# Designing a minibinder against TusD

The target was the sulfurtransferase complex subunit TusD from Buchnera aphidicola.

Target sequence: MKYMLVITGPIYGNQNAITGLLFARNLFSSGNNISSIFFYCNGVTNANINYSPDYNEFNLLQAWIDLHKKFRVKLKICTSAALRRGVISNKKKNMNQISIHFQFIGLIEIVQEMKNCDRIIQF

Starting binder sequence: GSSGSRGSSSELLHFLMIIVVDFQPESLEDSLKEIQELADIFIESGLVKSILELLDALLENAEEYEFSSEEKKEKFYKLVESWKKYYSKEENQ

All structures here were modeled, so every effect on binding is a prediction rather than a measurement.

## Helix 1 and the target segment around M114

The first design made the swap S8->Q near the start of the binder's helix 1, where the serine hydrogen-bonded to the backbone of target C117. Predicted affinity fell relative to the parent, which was the starting sequence. The longer glutamine reached the backbone of target M114 and K115 as well as C117, and lay against K115. These added contacts did not explain the loss, and the swap was dropped.

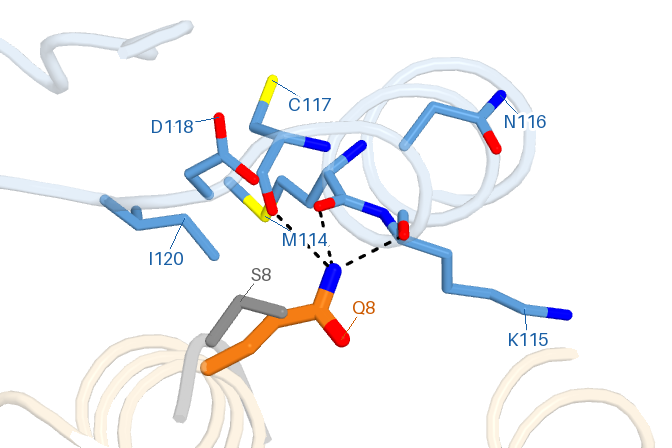
S8->Q beside target M114, K115 and C117, with the old side chain in gray, the new one in orange and target residues in blue. The close-ups each come from a single predicted structure, whose polar contacts are dashed; the description keeps to bonds found in a majority of the models.

One turn along, L12->F replaced a leucine that sat against target V111, M114 and I120. The design was predicted to bind worse. The ring kept M114 and I120 but traded V111 for K115, and in helix 2, binder I41 lost target I108 while binder S45 lost its hydrogen bond to K115. A rigid ring may have been awkward to accommodate here.

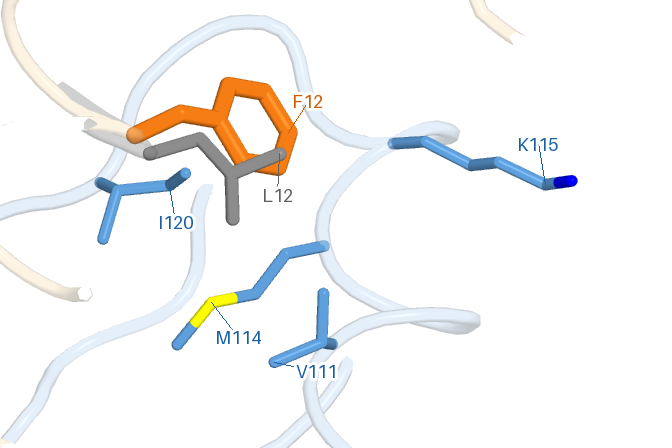
L12->F with target V111, M114, K115 and I120.

## Helix 1 between target Y40 and I120

Next came I18->V, D22->N and F23->N together. Binder I18 had touched target Y40 and Q122, D22 had touched Y40 and C41 and formed salt bridges with R84 and R85, and F23 had no stable contact. The calculation strongly disfavored the design and gave no reliable binding mode. Removing the charge opposite the arginines was a plausible cause, although the other swaps could have contributed.

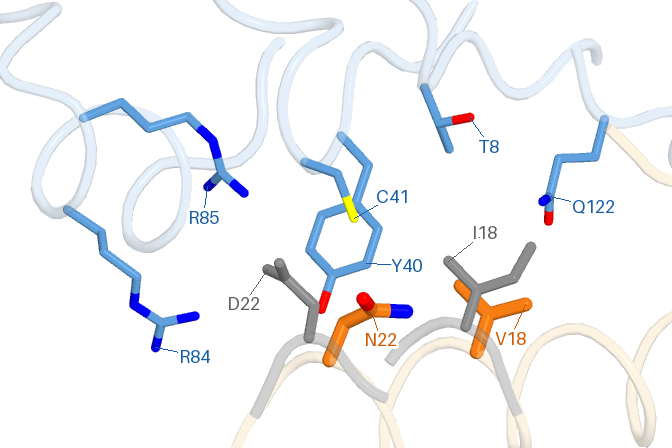
D22->N and I18->V among target Y40, C41, R84, R85 and Q122.

L12->Y again replaced the leucine facing target V111, M114 and I120. Predicted binding was reduced. The tyrosine hydrogen-bonded to the backbone of M114 and C117 and still touched M114 and I120, but no longer V111. With phenylalanine also disfavored, the ring itself seemed the likelier problem, and new hydrogen bonds did not make up for it.

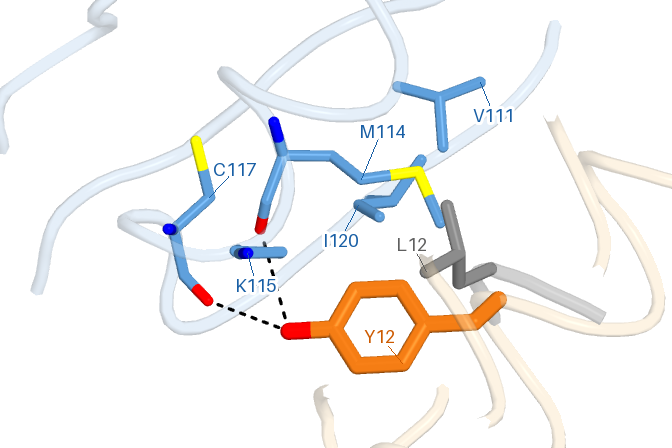
L12->Y near target V111, M114, C117 and I120.

In the binder loop after helix 1, F23->Y added a hydroxyl to a residue with no consistent target contact. Predicted binding was essentially unchanged. The tyrosine only grazed target Y40, as might suit a position at the rim, and the parent kept its phenylalanine.

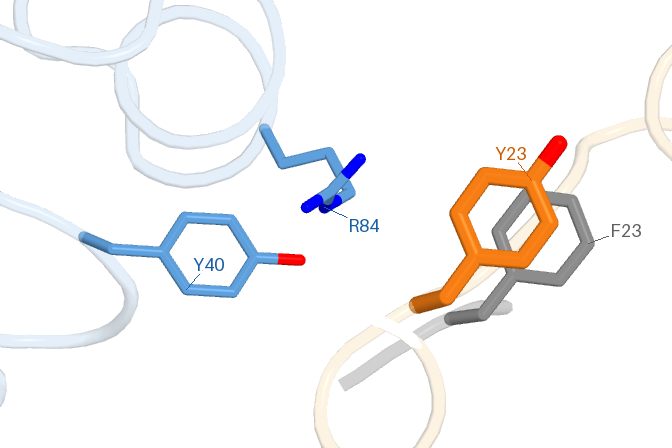
F23->Y with target Y40 and R84.

The swaps I18->Y and I19->M altered neighboring isoleucines, the first resting on target Y40 and Q122 and the second on Y40 and L107. The pair was expected to reduce affinity. Binder Y18 touched target T8 and Q122 but left Y40, M19 kept the old partners, and binder I41 lost target K115. The larger residue at 18 may have fitted poorly beside Y40, but neither swap was tested alone.

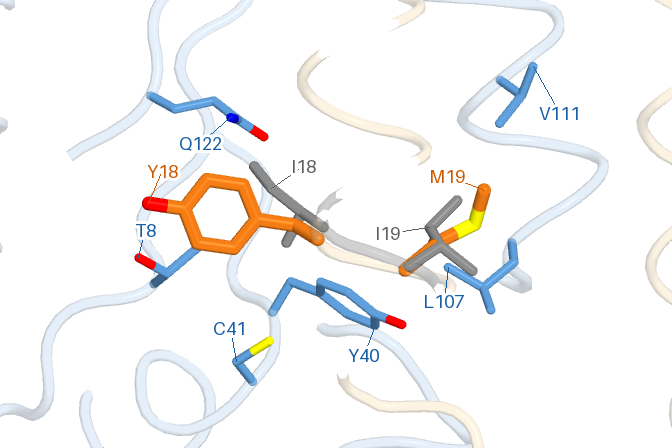
I18->Y and I19->M around target T8, Y40, L107 and Q122.

F15->Y changed the binder ring that sat in a hydrophobic pocket formed by target V6, F38, Y40, L107, V111 and M114. Predicted affinity fell sharply, and the binder could no longer be placed with confidence. Only a hydroxyl had been added, which suggested that the pocket had little room for it or no partner to repay the cost of burying it.

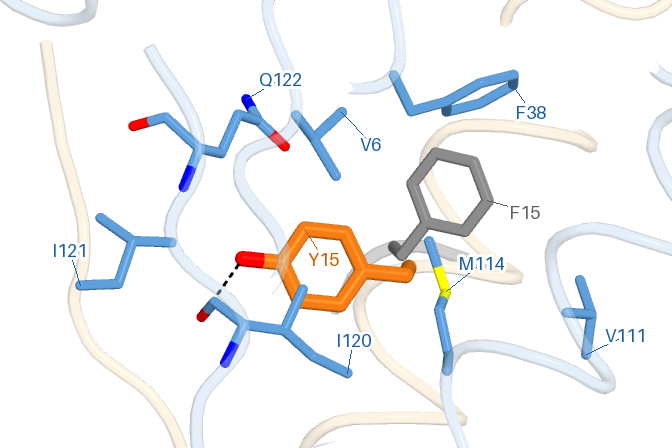
F15->Y with target V6, F38, V111 and M114.

## The target's R119 strand and I108 helix

E11->I was paired with E37->K. Binder E11 had lain along target R119 and I120, with a salt bridge to the arginine and a hydrogen bond to the I120 backbone, while E37 in helix 2 only brushed target I108. This design was predicted to bind much worse, and its docking was uncertain. An isoleucine side chain can make neither polar interaction, a likely cost, though the charge reversal at 37 may also have mattered.

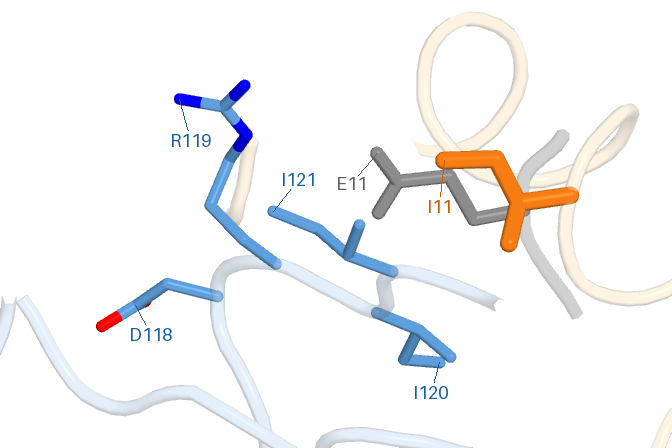
E11->I beside target R119 and I120.

Another design combined F15->L, E37->F and S45->D, changing the binder's pocket phenylalanine, the glutamate near target I108 and the serine hydrogen-bonded to target K115. Predicted binding was greatly reduced, with no dependable model of the complex. Leucine may have underfilled the pocket, but its effect could not be separated from the helix 2 swaps.

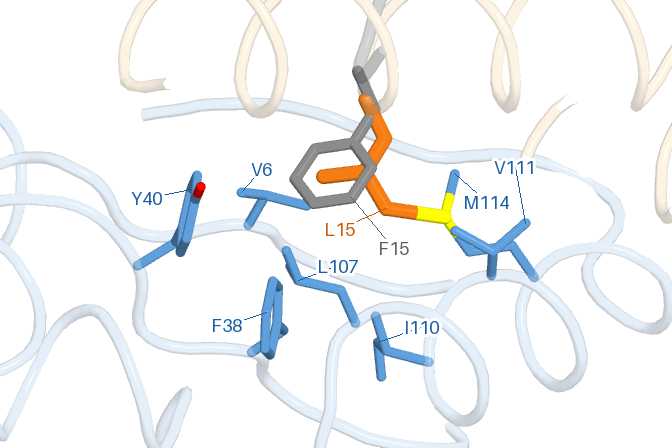
F15->L with target V6, F38, Y40, L107, V111 and M114.

E11->D shortened the acid bound to target R119 and I120, while E37->Q neutralized the one near target I108. The calculation disfavored the combination. Binder D11 preserved both the salt bridge and the hydrogen bond to the I120 backbone, and Q37 settled against I108. With the polar interactions intact, the contacts offered no clear reason for the decline.

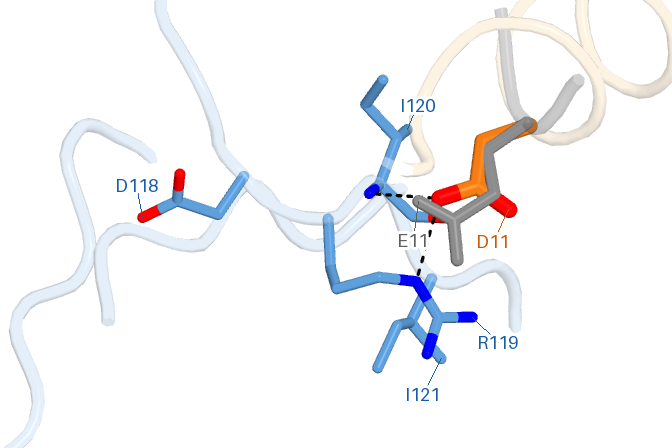
E11->D next to target R119 and I120.

E37->Q was then made alone, at the binder position that had just skimmed target I108. It was expected to reduce affinity substantially. Q37 again rested on I108, and binder R6, G7 and H14 gained contacts with target N116, C117 and Q122, respectively, none of which accounted for the result. The charge at 37 may have mattered in some less direct way. Since the preceding design had suffered less, D11 appeared to have offset part of the loss.

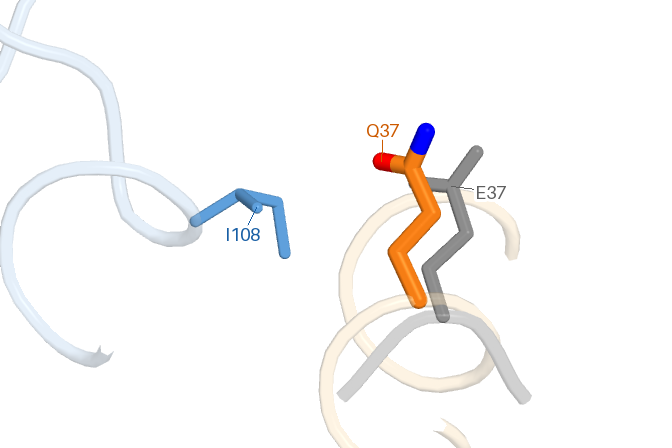
E37->Q beside target I108.

## The binder positions flanking F15

L12->M put an unbranched side chain in place of the leucine touching target V111, M114 and I120. Predicted affinity rose, and this design became the parent. Methionine lay against M114 and K115, giving up V111 and I120, and binder S45 lost its hydrogen bond to K115. The gain was thus not a matter of more contacts. A flexible hydrophobic chain probably followed this surface more comfortably than leucine or either ring.

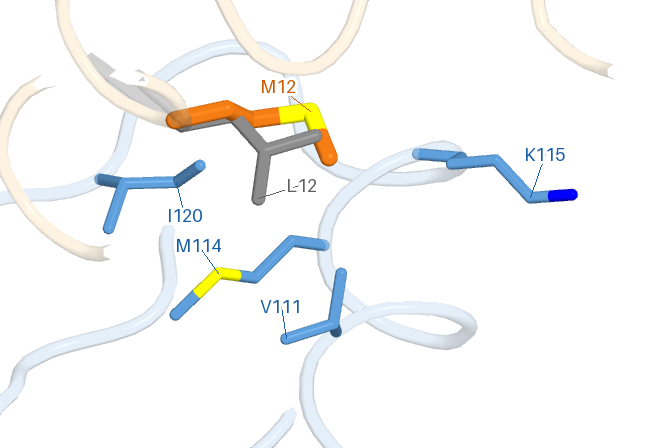
L12->M with target V111, M114, K115 and I120.

On that parent, E11->D shortened the acid at target R119 and I120, and D22->E lengthened the one at target Y40, C41, R84 and R85. The design was predicted to bind better, and both swaps were carried forward. D11 kept its predecessor's interactions. E22 retained C41 and the R85 salt bridge, but now held R84 through a hydrogen bond from its own backbone. Binder S8 also gained a backbone-to-backbone hydrogen bond with target D118. The new lengths may have seated the helix better while preserving both charges, though neither swap could take sole credit.

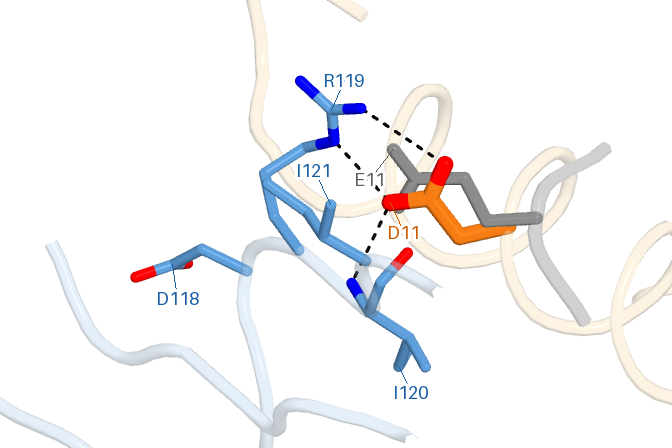
E11->D alongside target R119 and I120.

G7->F, I19->L and E37->A followed as a group. Binder G7 had made glancing contact with target D118 and R119, I19 rested on Y40 and L107, and E37 by now lay against I108. Predicted affinity dropped steeply, and no convincing complex emerged. Added bulk at 7, altered branching at 19 and the missing acid at 37 were all possible causes, the last consistent with E37->Q.

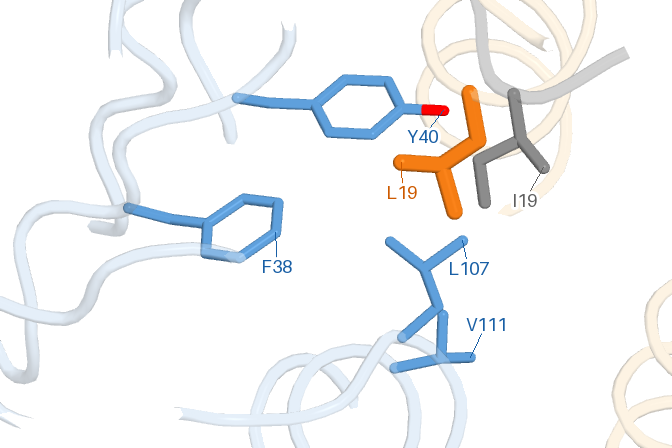
I19->L among target F38, Y40, L107 and V111.

M12->N exchanged the methionine lying on target M114 and K115 for a short amide. It was heavily disfavored by the calculation, leaving the binder's position unresolved. Asparagine was presumably too short and too polar to cover the surface that leucine and methionine had occupied.

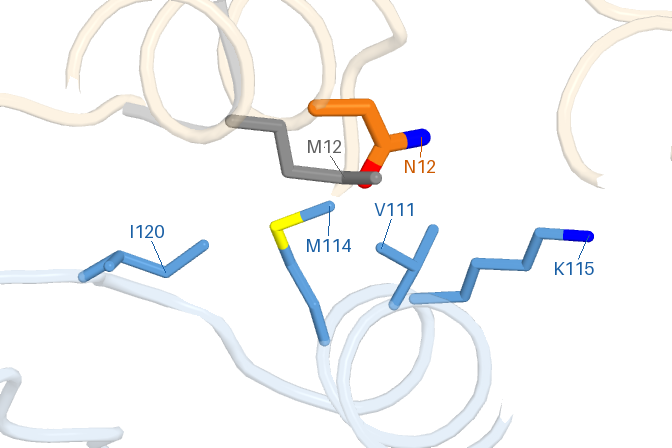
M12->N near target M114, K115 and I120.

## The polar margins around target K115, R119 and Q122

S8->A and S45->K replaced two binder serines. S8 had hydrogen-bonded to the backbone of target C117 and, through its own backbone, to D118, while S45 was only marginally in touch with target K115. Predicted binding was reduced. A8 kept the D118 bond and nestled against that residue, but lost C117. K45 lay along K115 and bonded to its backbone, and binder E44 gained a salt bridge to K115. Losing the C117 bond or bringing two lysines together may have outweighed those additions.

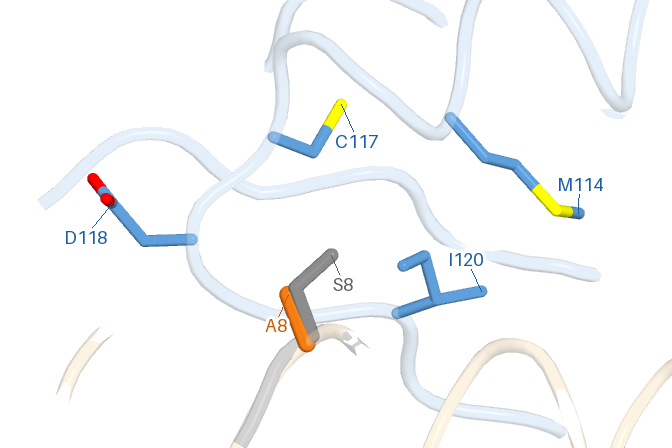
S8->A beside target C117 and D118.

S8->Q returned, accompanied by H14->N and I18->T. In the parent, S8 bonded to target C117 and D118, H14 grazed Q122, and I18 touched Y40 and Q122. The combination was expected to enhance affinity and became the new parent. Q8 again hydrogen-bonded to the backbone of M114, K115 and C117. The backbone of N14 bonded to Q122, T18 added its own hydrogen bond to Q122 while staying on Y40, and binder F15 also reached Q122.

Because S8->Q had been disfavored alone in the starting sequence, the gain may have come from the smaller polar residues around Q122, or from glutamine working better in this parent. The design could not distinguish these explanations.

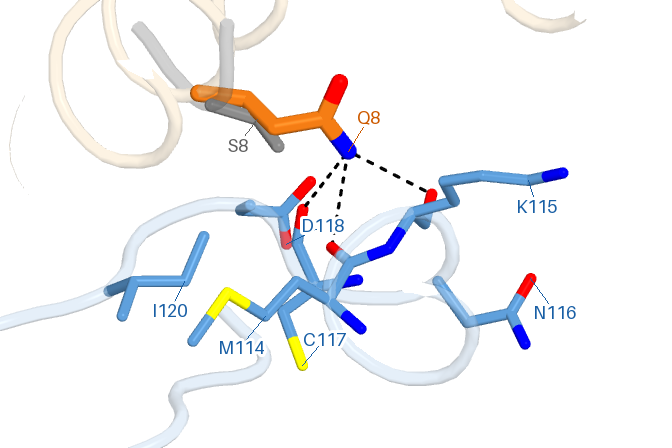
S8->Q with target M114, K115, C117 and D118.

D11->E restored the longer acid at target R119 and I120, together with S27->D in a binder loop and Y87->I in helix 4, neither position having a lasting target contact. The design was predicted to bind far worse and was not kept. E11 made the same interactions as D11, and positions 27 and 87 stayed off the target. Binder Q8 and M12 both lost contact with the body of target K115, despite gains elsewhere, including Q8 reaching target I120. The longer acid may have shifted helix 1, or the distant swaps may have disturbed the binder's fold.

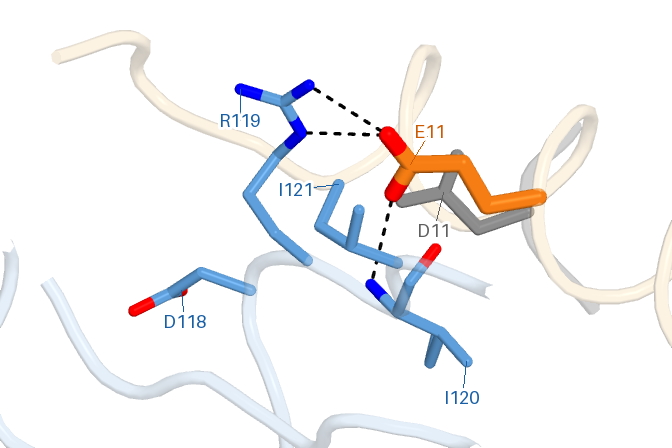
D11->E against target R119 and I120.

## The resulting interface

The best design carried S8->Q, E11->D, L12->M, H14->N, I18->T and D22->E. It was predicted to bind far better than the starting binder, and its interface was modeled with confidence.

Final binder sequence: GSSGSRGQSSDMLNFLMTIVVEFQPESLEDSLKEIQELADIFIESGLVKSILELLDALLENAEEYEFSSEEKKEKFYKLVESWKKYYSKEENQ

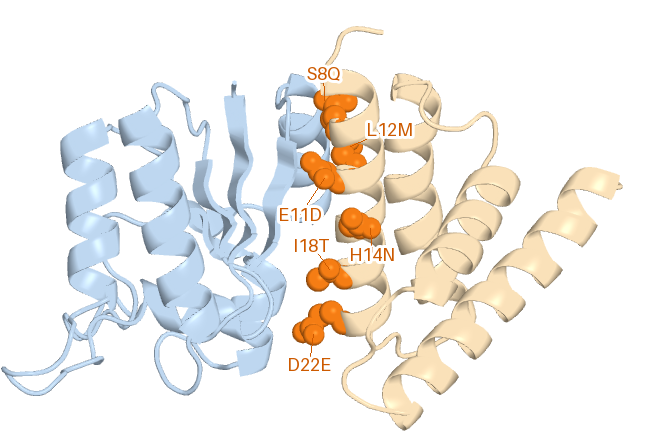
The final complex, with the target in pale blue, the binder in pale orange and side chains that differ from the start as orange spheres.

## What TusD wanted from a binder

The predictions favored a helix with a hydrophobic center and polar anchors on either side. Binder F15 filled the pocket of target V6, F38, Y40, L107, V111 and M114, with binder I19 beside it on Y40 and L107. Tyrosine at 15 was strongly disfavored, as was a design containing leucine there. Position 12 did best with a flexible hydrophobic methionine over target M114 and K115, and poorly with aromatic rings or asparagine.

Acids at binder 11 and 22 faced target R119 and the R84/R85 pair. The favored combination was aspartate at 11 and glutamate at 22, and designs that removed either charge, along with other swaps, fared very badly. Glutamine at 8, against the target backbone around K115, and the small polar N14 and T18 at target Q122 were favored as a set.

In helix 2, binder E37, L38 and I41 covered target I108, with I41 extending to V111, Q112 and K115. The calculations argued for leaving E37 alone: every design that replaced it was disfavored, even though its direct contact was modest. Added contacts were by themselves a poor guide to predicted affinity.